# Side-chain replacements in a nanobody against an Icd-like protein

The target was the host cell division inhibitor Icd-like protein from Enterobacterales.

Target sequence: MAYSHSTQTRPEKTYQWRFLALNRSDMSAKCCRVSVEALTEHDARMVLAPFFILSFAGRLPVPEVANV

Starting nanobody, numbered sequentially: QVQLQESGGGLVQAGGSLRLSCAASGTTFGIIGSGWYRQAPGKERELVASILGGTTYYYADSVKGRFTISRDNAKNTVYLQMNSLKPEDTAVYYCAVLVPLSGSWPPLRLYWGQGTQVTVSS

The two are predicted to dock like this:
Amino acid sequence: MAYSHSTQTRPEKTYQWRFLALNRSDMSAKCCRVSVEALTEHDARMVLAPFFILSFAGRLPVPEVANV
Amino acid sequence: QVQLQESGGGLVQAGGSLRLSCAASGTTFGIIGSGWYRQAPGKERELVASILGGTTYYYADSVKGRFTISRDNAKNTVYLQMNSLKPEDTAVYYCAVLVPLSGSWPPLRLYWGQGTQVTVSS
Repeated sequence: MAYSHSTQTRPEKTYQWRFLALNRSDMSAKCCRVSVEALTEHDARMVLAPFFILSFAGRLPVPEVANV
Repeated sequence: QVQLQESGGGLVQAGGSLRLSCAASGTTFGIIGSGWYRQAPGKERELVASILGGTTYYYADSVKGRFTISRDNAKNTVYLQMNSLKPEDTAVYYCAVLVPLSGSWPPLRLYWGQGTQVTVSS
């Protein structure tokens, strides 16, 4: 039985950050789909942006919702 | 579950060298990208160097010409050779890797090491 006192406590919320990605070293390649699980879009972009031109394509929560 | 073991940190005099290692275990898919990040006290974590597919590299301007990232794909290990170290290189260094997973919007899972301290004294 979940009690209401704990409903305000949430684990760190990780999202799946979805991008359309164009390889910087092969601009003739098809744009591909890629996603990264990370806390923020900044972190997801930080690991990919050196290598890809990224277009944001969505954010999905990782299922960490606390249920009461 | 992927685990990262960082090693090679420590205390070194300015002008010295260290080689960091990050060995990945527990992956069935291997690693498609890897990098080194650092966080000095009171500062945000910053990208130092990264490598994709063994041939595509990025270096922060502050480390270009001094640091070299490399990878041994057979061992799932990434290295950071740090030369000409300066006191401003003092930080906790974190390895990060991207592991491809299966899925409809193909996910890369980002894993972080626990960090290794590098201290550069004058």

All structures described here, and all gains, losses and neutral effects, were computed rather than measured.

1. The replacement p.Arg109Leu appeared detrimental to predicted binding. In the starting nanobody, Arg109 of the CDR3 loop formed a salt bridge with target Glu37. With leucine, the complex could not be modelled reliably. Loss of the charge pairing was a plausible cause, and the starting design remained the current lead.

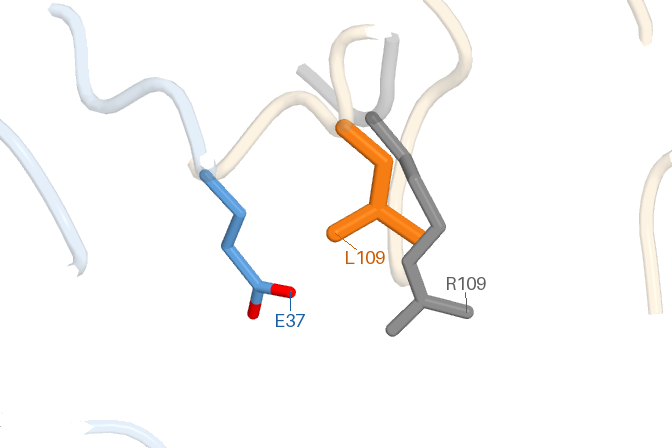
Close-up of p.Arg109Leu with target Glu37, showing the old side chain in gray, the new one in orange and the target residue in blue. The close-ups each come from a single predicted structure, whose polar contacts are dashed; the text goes by what most predictions agree on, which may be fewer bonds.

2. The p.Pro106Asn candidate was set against the current lead, and its predicted binding was far superior. In CDR3, Pro106 had rested against target Arg33, whereas Asn106 hydrogen-bonded to target Ser35. Binder Tyr58 also gained contact with target Phe51, and binder Pro107 with target Gln16. Asparagine's amide, which can both donate and accept hydrogen bonds, may have suited this polar stretch of target strand. This candidate became the current lead.

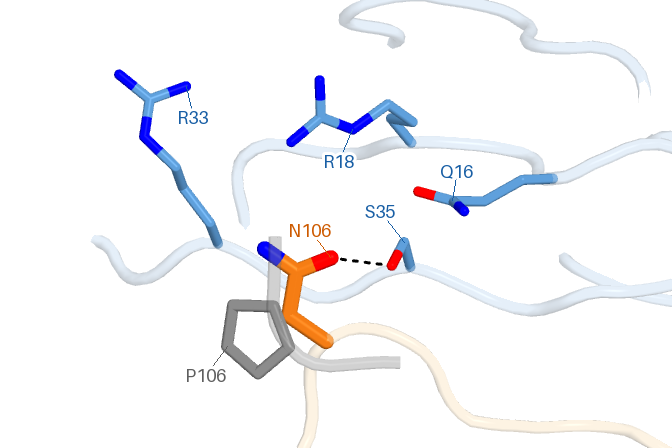
The p.Pro106Asn site with target Gln16, Arg18, Arg33 and Ser35.

3. The p.Leu101Arg + p.Asn106Leu candidate, modelled with the target, was seemingly a much weaker binder. In CDR3, Leu101 had touched target Glu37, but arginine found no stable partner despite its complementary charge. Leu106 exchanged the hydrogen bond to target Ser35 for a backbone bond with target Arg33 and packing against Val34, while neighbouring binder Trp105 changed partners. Neither replacement could be blamed alone, and both were dropped.

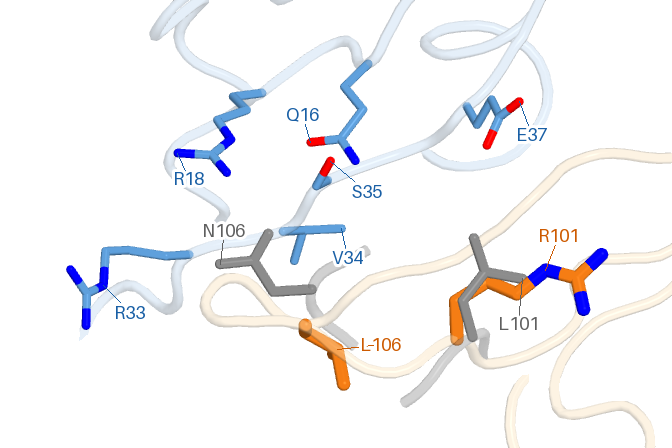
The p.Leu101Arg + p.Asn106Leu sites with target Gln16, Arg18, Arg33, Val34, Ser35 and Glu37.

4. The replacement p.Tyr58Phe appeared inconsequential for predicted binding. At this CDR2 position, either ring lay against target Pro50 and Phe51, suggesting that the aromatic surface made the contact and the hydroxyl added little. Tyr58 was retained.

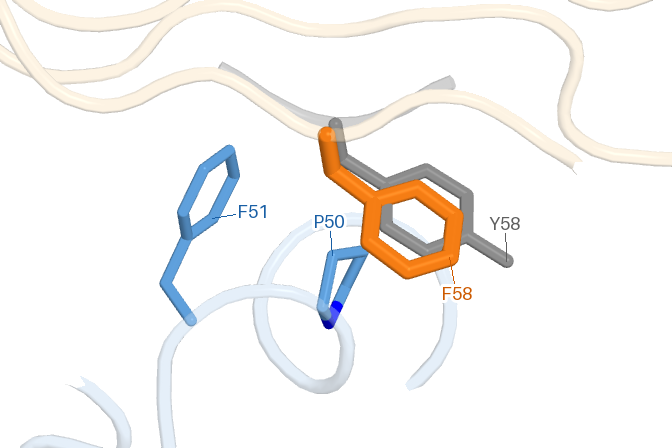
The p.Tyr58Phe site with target Pro50 and Phe51.

5. When p.Leu101Pro + p.Leu110Phe was compared with the current lead, its computed binding was far inferior. In CDR3, Leu110 had made a backbone hydrogen bond with target Glu37 and nestled against target Ala38, Asp43 and Val47. Phe110 contacted only target Val36 and Val47, Pro101 lost leucine's contact with target Glu37, and the nanobody shifted position. The larger ring may have fitted poorly, or proline may have distorted the loop. Neither was kept.

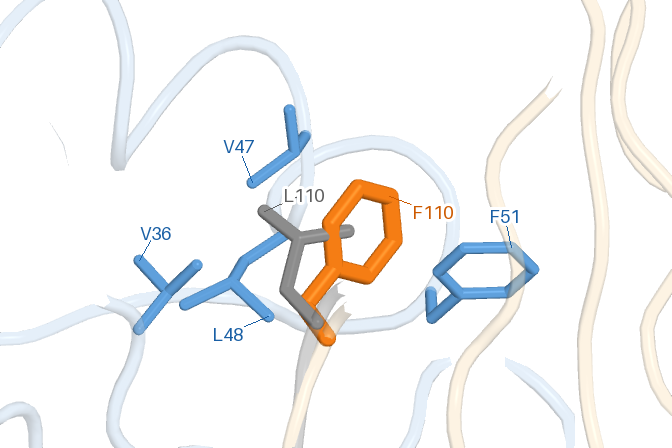
The p.Leu110Phe site with target Val36, Val47, Leu48 and Phe51, the previous binder superimposed on the new pose.

6. Modelled in the complex, p.Trp105His seemed to bind about as well as the current lead. Trp105 in CDR3 had contacted target Val34 and Phe52 and formed a backbone hydrogen bond with target Ser35, while histidine held no consistent contact. Binder Asn106 traded its earlier hydrogen bond for bonds to the backbone of target Arg33 and Ser35, and gained contact with target Val34, which may have compensated. Tryptophan stayed.

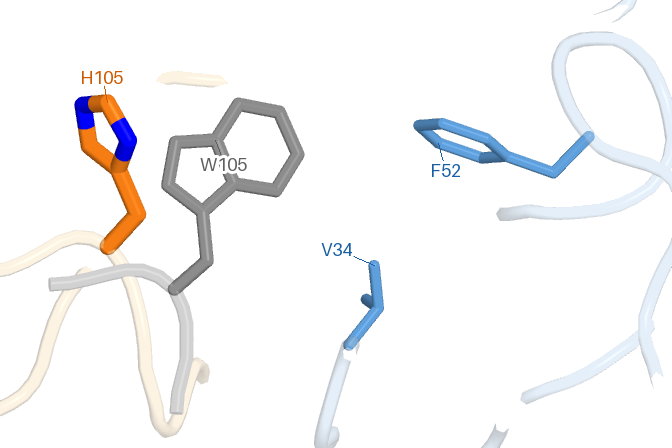
The p.Trp105His site with target Val34 and Phe52.

7. The replacement p.Pro107Glu appeared highly detrimental to predicted binding and was discarded. Pro107 in CDR3 had sat against target Gln16 and Ser35, whereas glutamate only grazed target Arg33. The nanobody moved, bringing framework Trp112 against target Val47, and binder Asn106 lost its bond to target Ser35. Proline's rigid ring may have held the loop in a suitable shape.

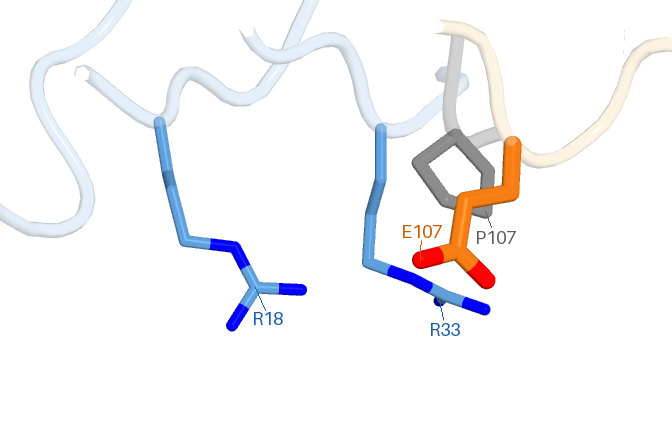
The p.Pro107Glu site with target Arg18 and Arg33, the previous binder superimposed on the new pose.

8. Set against the current lead, p.Ser50Asp was inferior in computed binding. Both residues at this CDR2 position contacted target Phe51, but binder Leu108 lost contact with target Val36. A carboxylate is costly to withdraw from water, and probably suited the nonpolar ring less than a small neutral side chain did. Serine was kept.

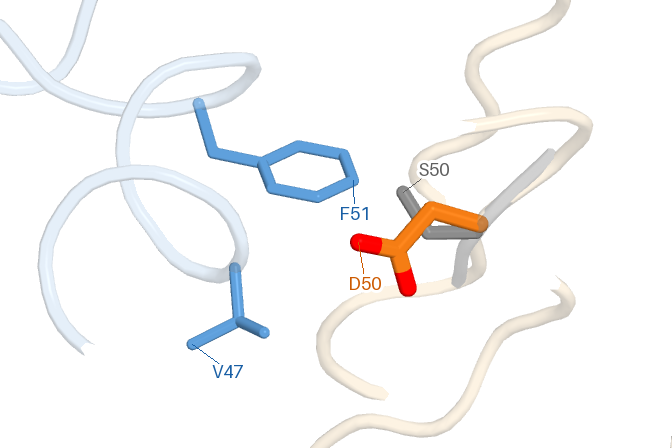
The p.Ser50Asp site with target Val47 and Phe51.

9. The p.Ile51Val + p.Leu110Ser candidate was, as modelled, a much weaker binder, and was rejected. No dependable placement on the target emerged. Ile51 in CDR2 had scarcely reached target Phe51, whereas Leu110 in CDR3 had engaged target Glu37, Ala38, Asp43 and Val47. Loss of leucine's hydrophobic bulk was therefore the likelier cause, although the replacements were not tested separately.

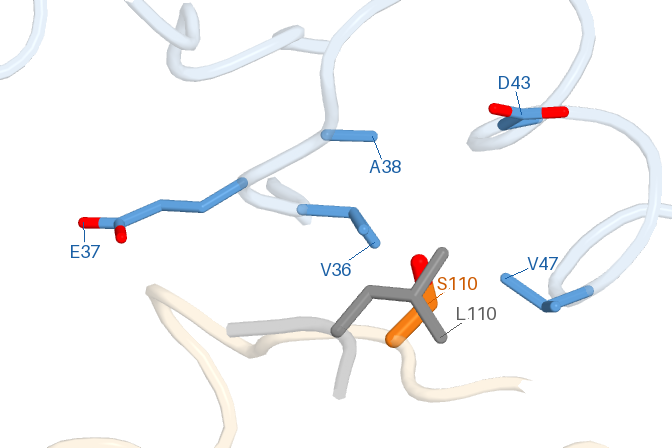
The p.Leu110Ser site with target Val36, Glu37, Ala38, Asp43 and Val47.

10. The replacement p.Asn106Gly appeared strongly detrimental to computed binding. The hydrogen bond to target Ser35 gave way to marginal contact with target Arg33, Val34 and Ser35, and binder Pro107 lost its packing against target Gln16. Glycine offers no polar side chain and may also have loosened CDR3. The earlier gain thus probably required more than removing proline, and Asn106 was retained.

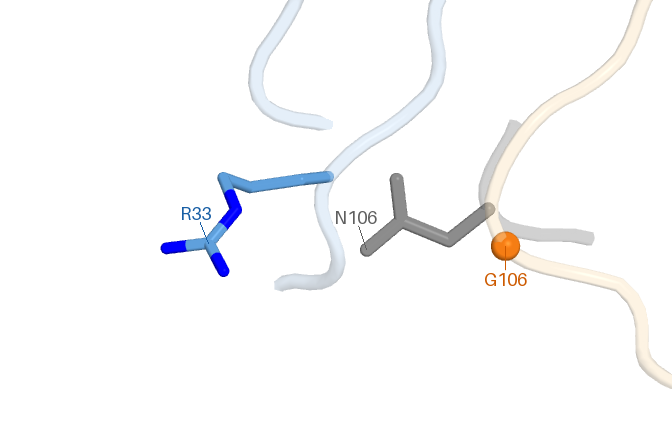
The p.Asn106Gly site with target Arg33, the previous binder superimposed on the new pose.

11. The p.Tyr57Thr candidate was compared with the current lead, and its predicted binding was superior. Both residues at this CDR2 position only brushed target Phe51, so local contacts did not explain the gain. In CDR3, Trp105 left target Phe52 for target Arg18 and Arg33 and added a backbone hydrogen bond to target Ser35. Binder Asn106 lost its bond to that serine, and binder Pro107 its packing against target Gln16. The replacement was carried forward.

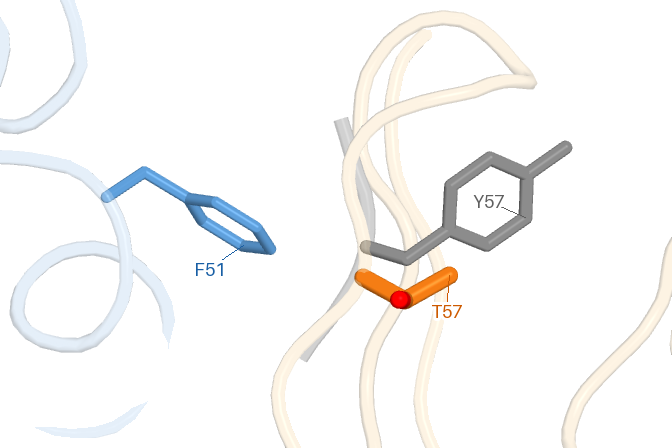
The p.Tyr57Thr site with target Phe51.

12. Modelled with the target, p.Pro107Asn was seemingly a far weaker binder than the new lead. Both residues touched target Gln16 and Ser35 only lightly, with asparagine also skimming target Glu37. Elsewhere in CDR3, Trp105 returned from target Arg18 and Arg33 to Phe52, Leu101 left target Glu37, and Leu98 and Leu108 met target Val36. These rearrangements again suggested that proline shaped the loop, and it was kept.

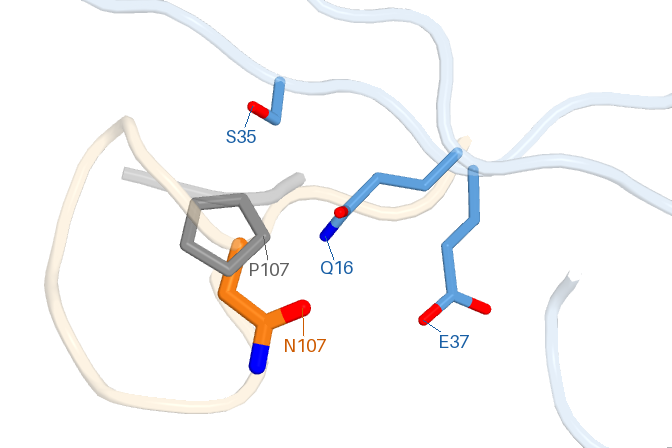
The p.Pro107Asn site with target Gln16, Ser35 and Glu37.

13. The replacement p.Arg109Lys appeared neutral for predicted binding. Lysine preserved both the packing and the salt bridge with target Glu37, although binder Leu101 lost contact with that residue and binder Trp105 lost a hydrogen bond to target Ser35. Together with the leucine result, this suggested that either long, positively charged side chain would serve. Arg109 remained.

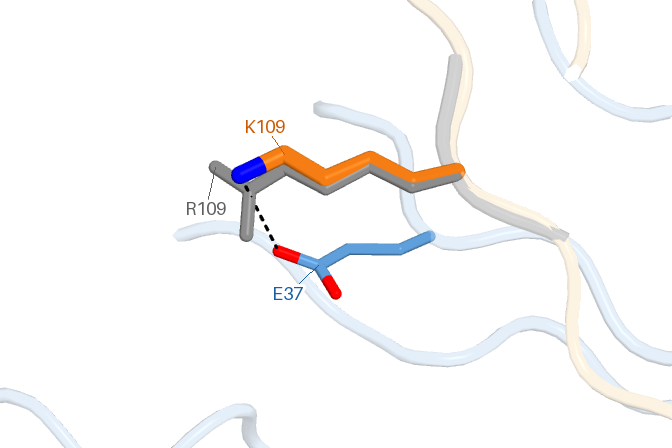
The p.Arg109Lys site with target Glu37.

14. When p.Gly33Leu + p.Thr56Arg was set against the current lead, its computed binding was superior. Gly33 in CDR1 had made no lasting contact, whereas leucine lay against target Phe51. In CDR2, Arg56 kept threonine's contact with that ring and added hydrogen bonds to target Asn23 and Ser25. Binder Leu98 and Leu108 gained contact with target Leu48 and Val34, respectively, and binder Ser104 hydrogen-bonded to target Arg18. Fuller enclosure of the ring and arginine's longer polar reach could each have contributed. Both replacements were carried forward.

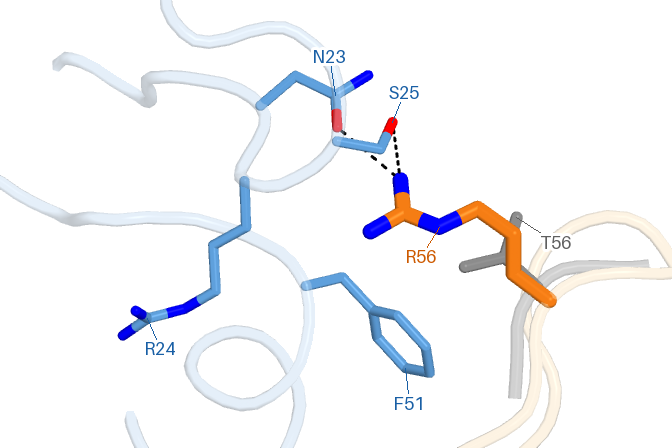
The p.Thr56Arg site with target Asn23, Arg24, Ser25 and Phe51.

15. The p.Ser104Gln candidate, modelled in the complex, was seemingly no different as a binder. Glutamine in CDR3 gave up serine's hydrogen bond to target Arg18 and only skirted target Gln16, Arg18 and Ser35, while framework Arg45 gained contact with target Met46. The bond was perhaps dispensable, or its loss was offset. Ser104 was retained.

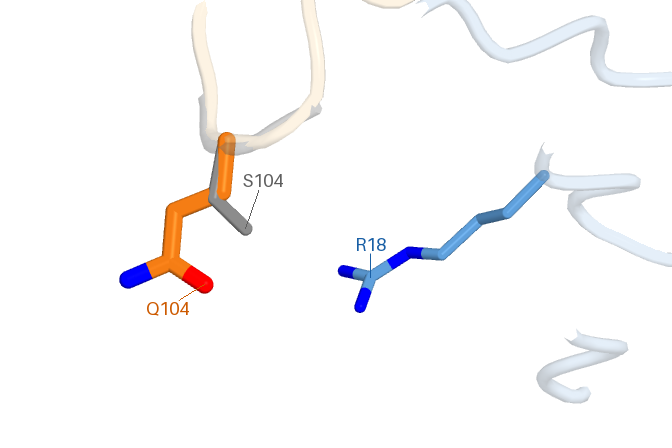
The p.Ser104Gln site with target Arg18.

16. The replacement p.Thr57His appeared inconsequential for computed binding. Like threonine, histidine made only glancing contact with target Phe51, consistent with a CDR2 position at the margin of the interface. Thr57 was kept.

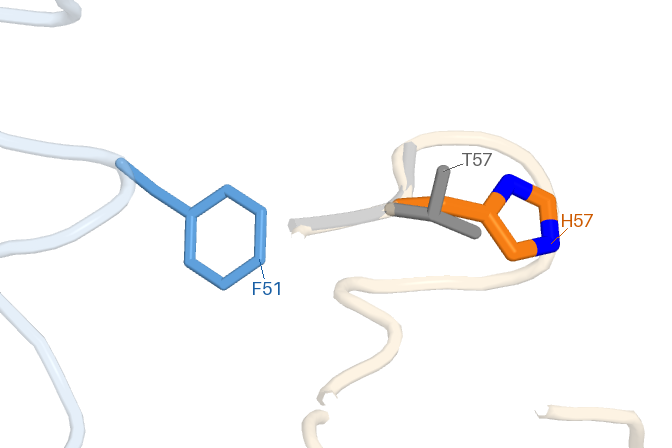
The p.Thr57His site with target Phe51.

The best design overall was candidate 14, carrying p.Gly33Leu + p.Thr56Arg + p.Tyr57Thr + p.Pro106Asn. It was predicted to bind far better than the starting nanobody, and its interface was modelled with confidence.

Final sequence: QVQLQESGGGLVQAGGSLRLSCAASGTTFGIILSGWYRQAPGKERELVASILGGTRTYYADSVKGRFTISRDNAKNTVYLQMNSLKPEDTAVYYCAVLVPLSGSWNPLRLYWGQGTQVTVSS

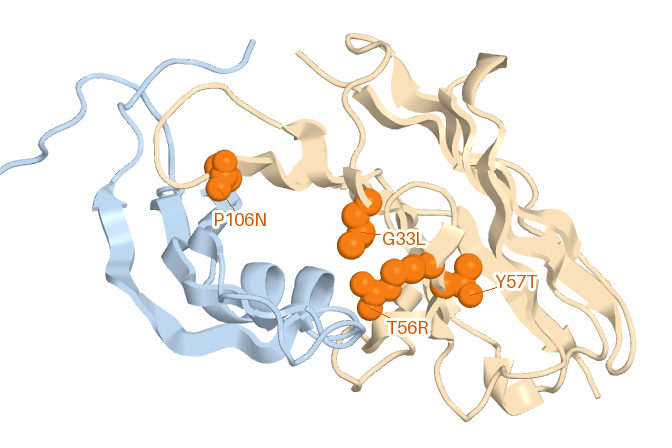
The whole final complex, with the target in pale blue, the binder in pale orange and the side chains that differ from the start as orange spheres.

The predictions favored a binder that engaged two target surfaces. Along the target strand from Arg33 to Glu37, binder Trp105, Leu108 and Leu110 supplied backbone hydrogen bonds. The preferred CDR3 had asparagine's polar amide at 106, rigid proline at 107, a positive charge at 109 near target Glu37, and leucine at 110 reaching target Val47. On the hydrophobic target surface from Met46 to Phe52, binder Tyr37, Leu47, Leu98 and Trp112 provided packing, while binder Leu33, Ser50, Leu52, Arg56 and an aromatic ring at 58 surrounded target Phe51. Nonpolar Leu33 and long, hydrogen-bonding Arg56 were favored as a pair.

The predictions disfavored aspartate at binder position 50, proline or glycine at 106, glutamate or asparagine at 107, and leucine at 109. Candidates with Leu106, or with replacements of Leu101 or Leu110, also fared poorly, although these changes were tested only in pairs. The binder tolerated glutamine at 104 and histidine at 105, and at 57 threonine or histidine was preferable to tyrosine.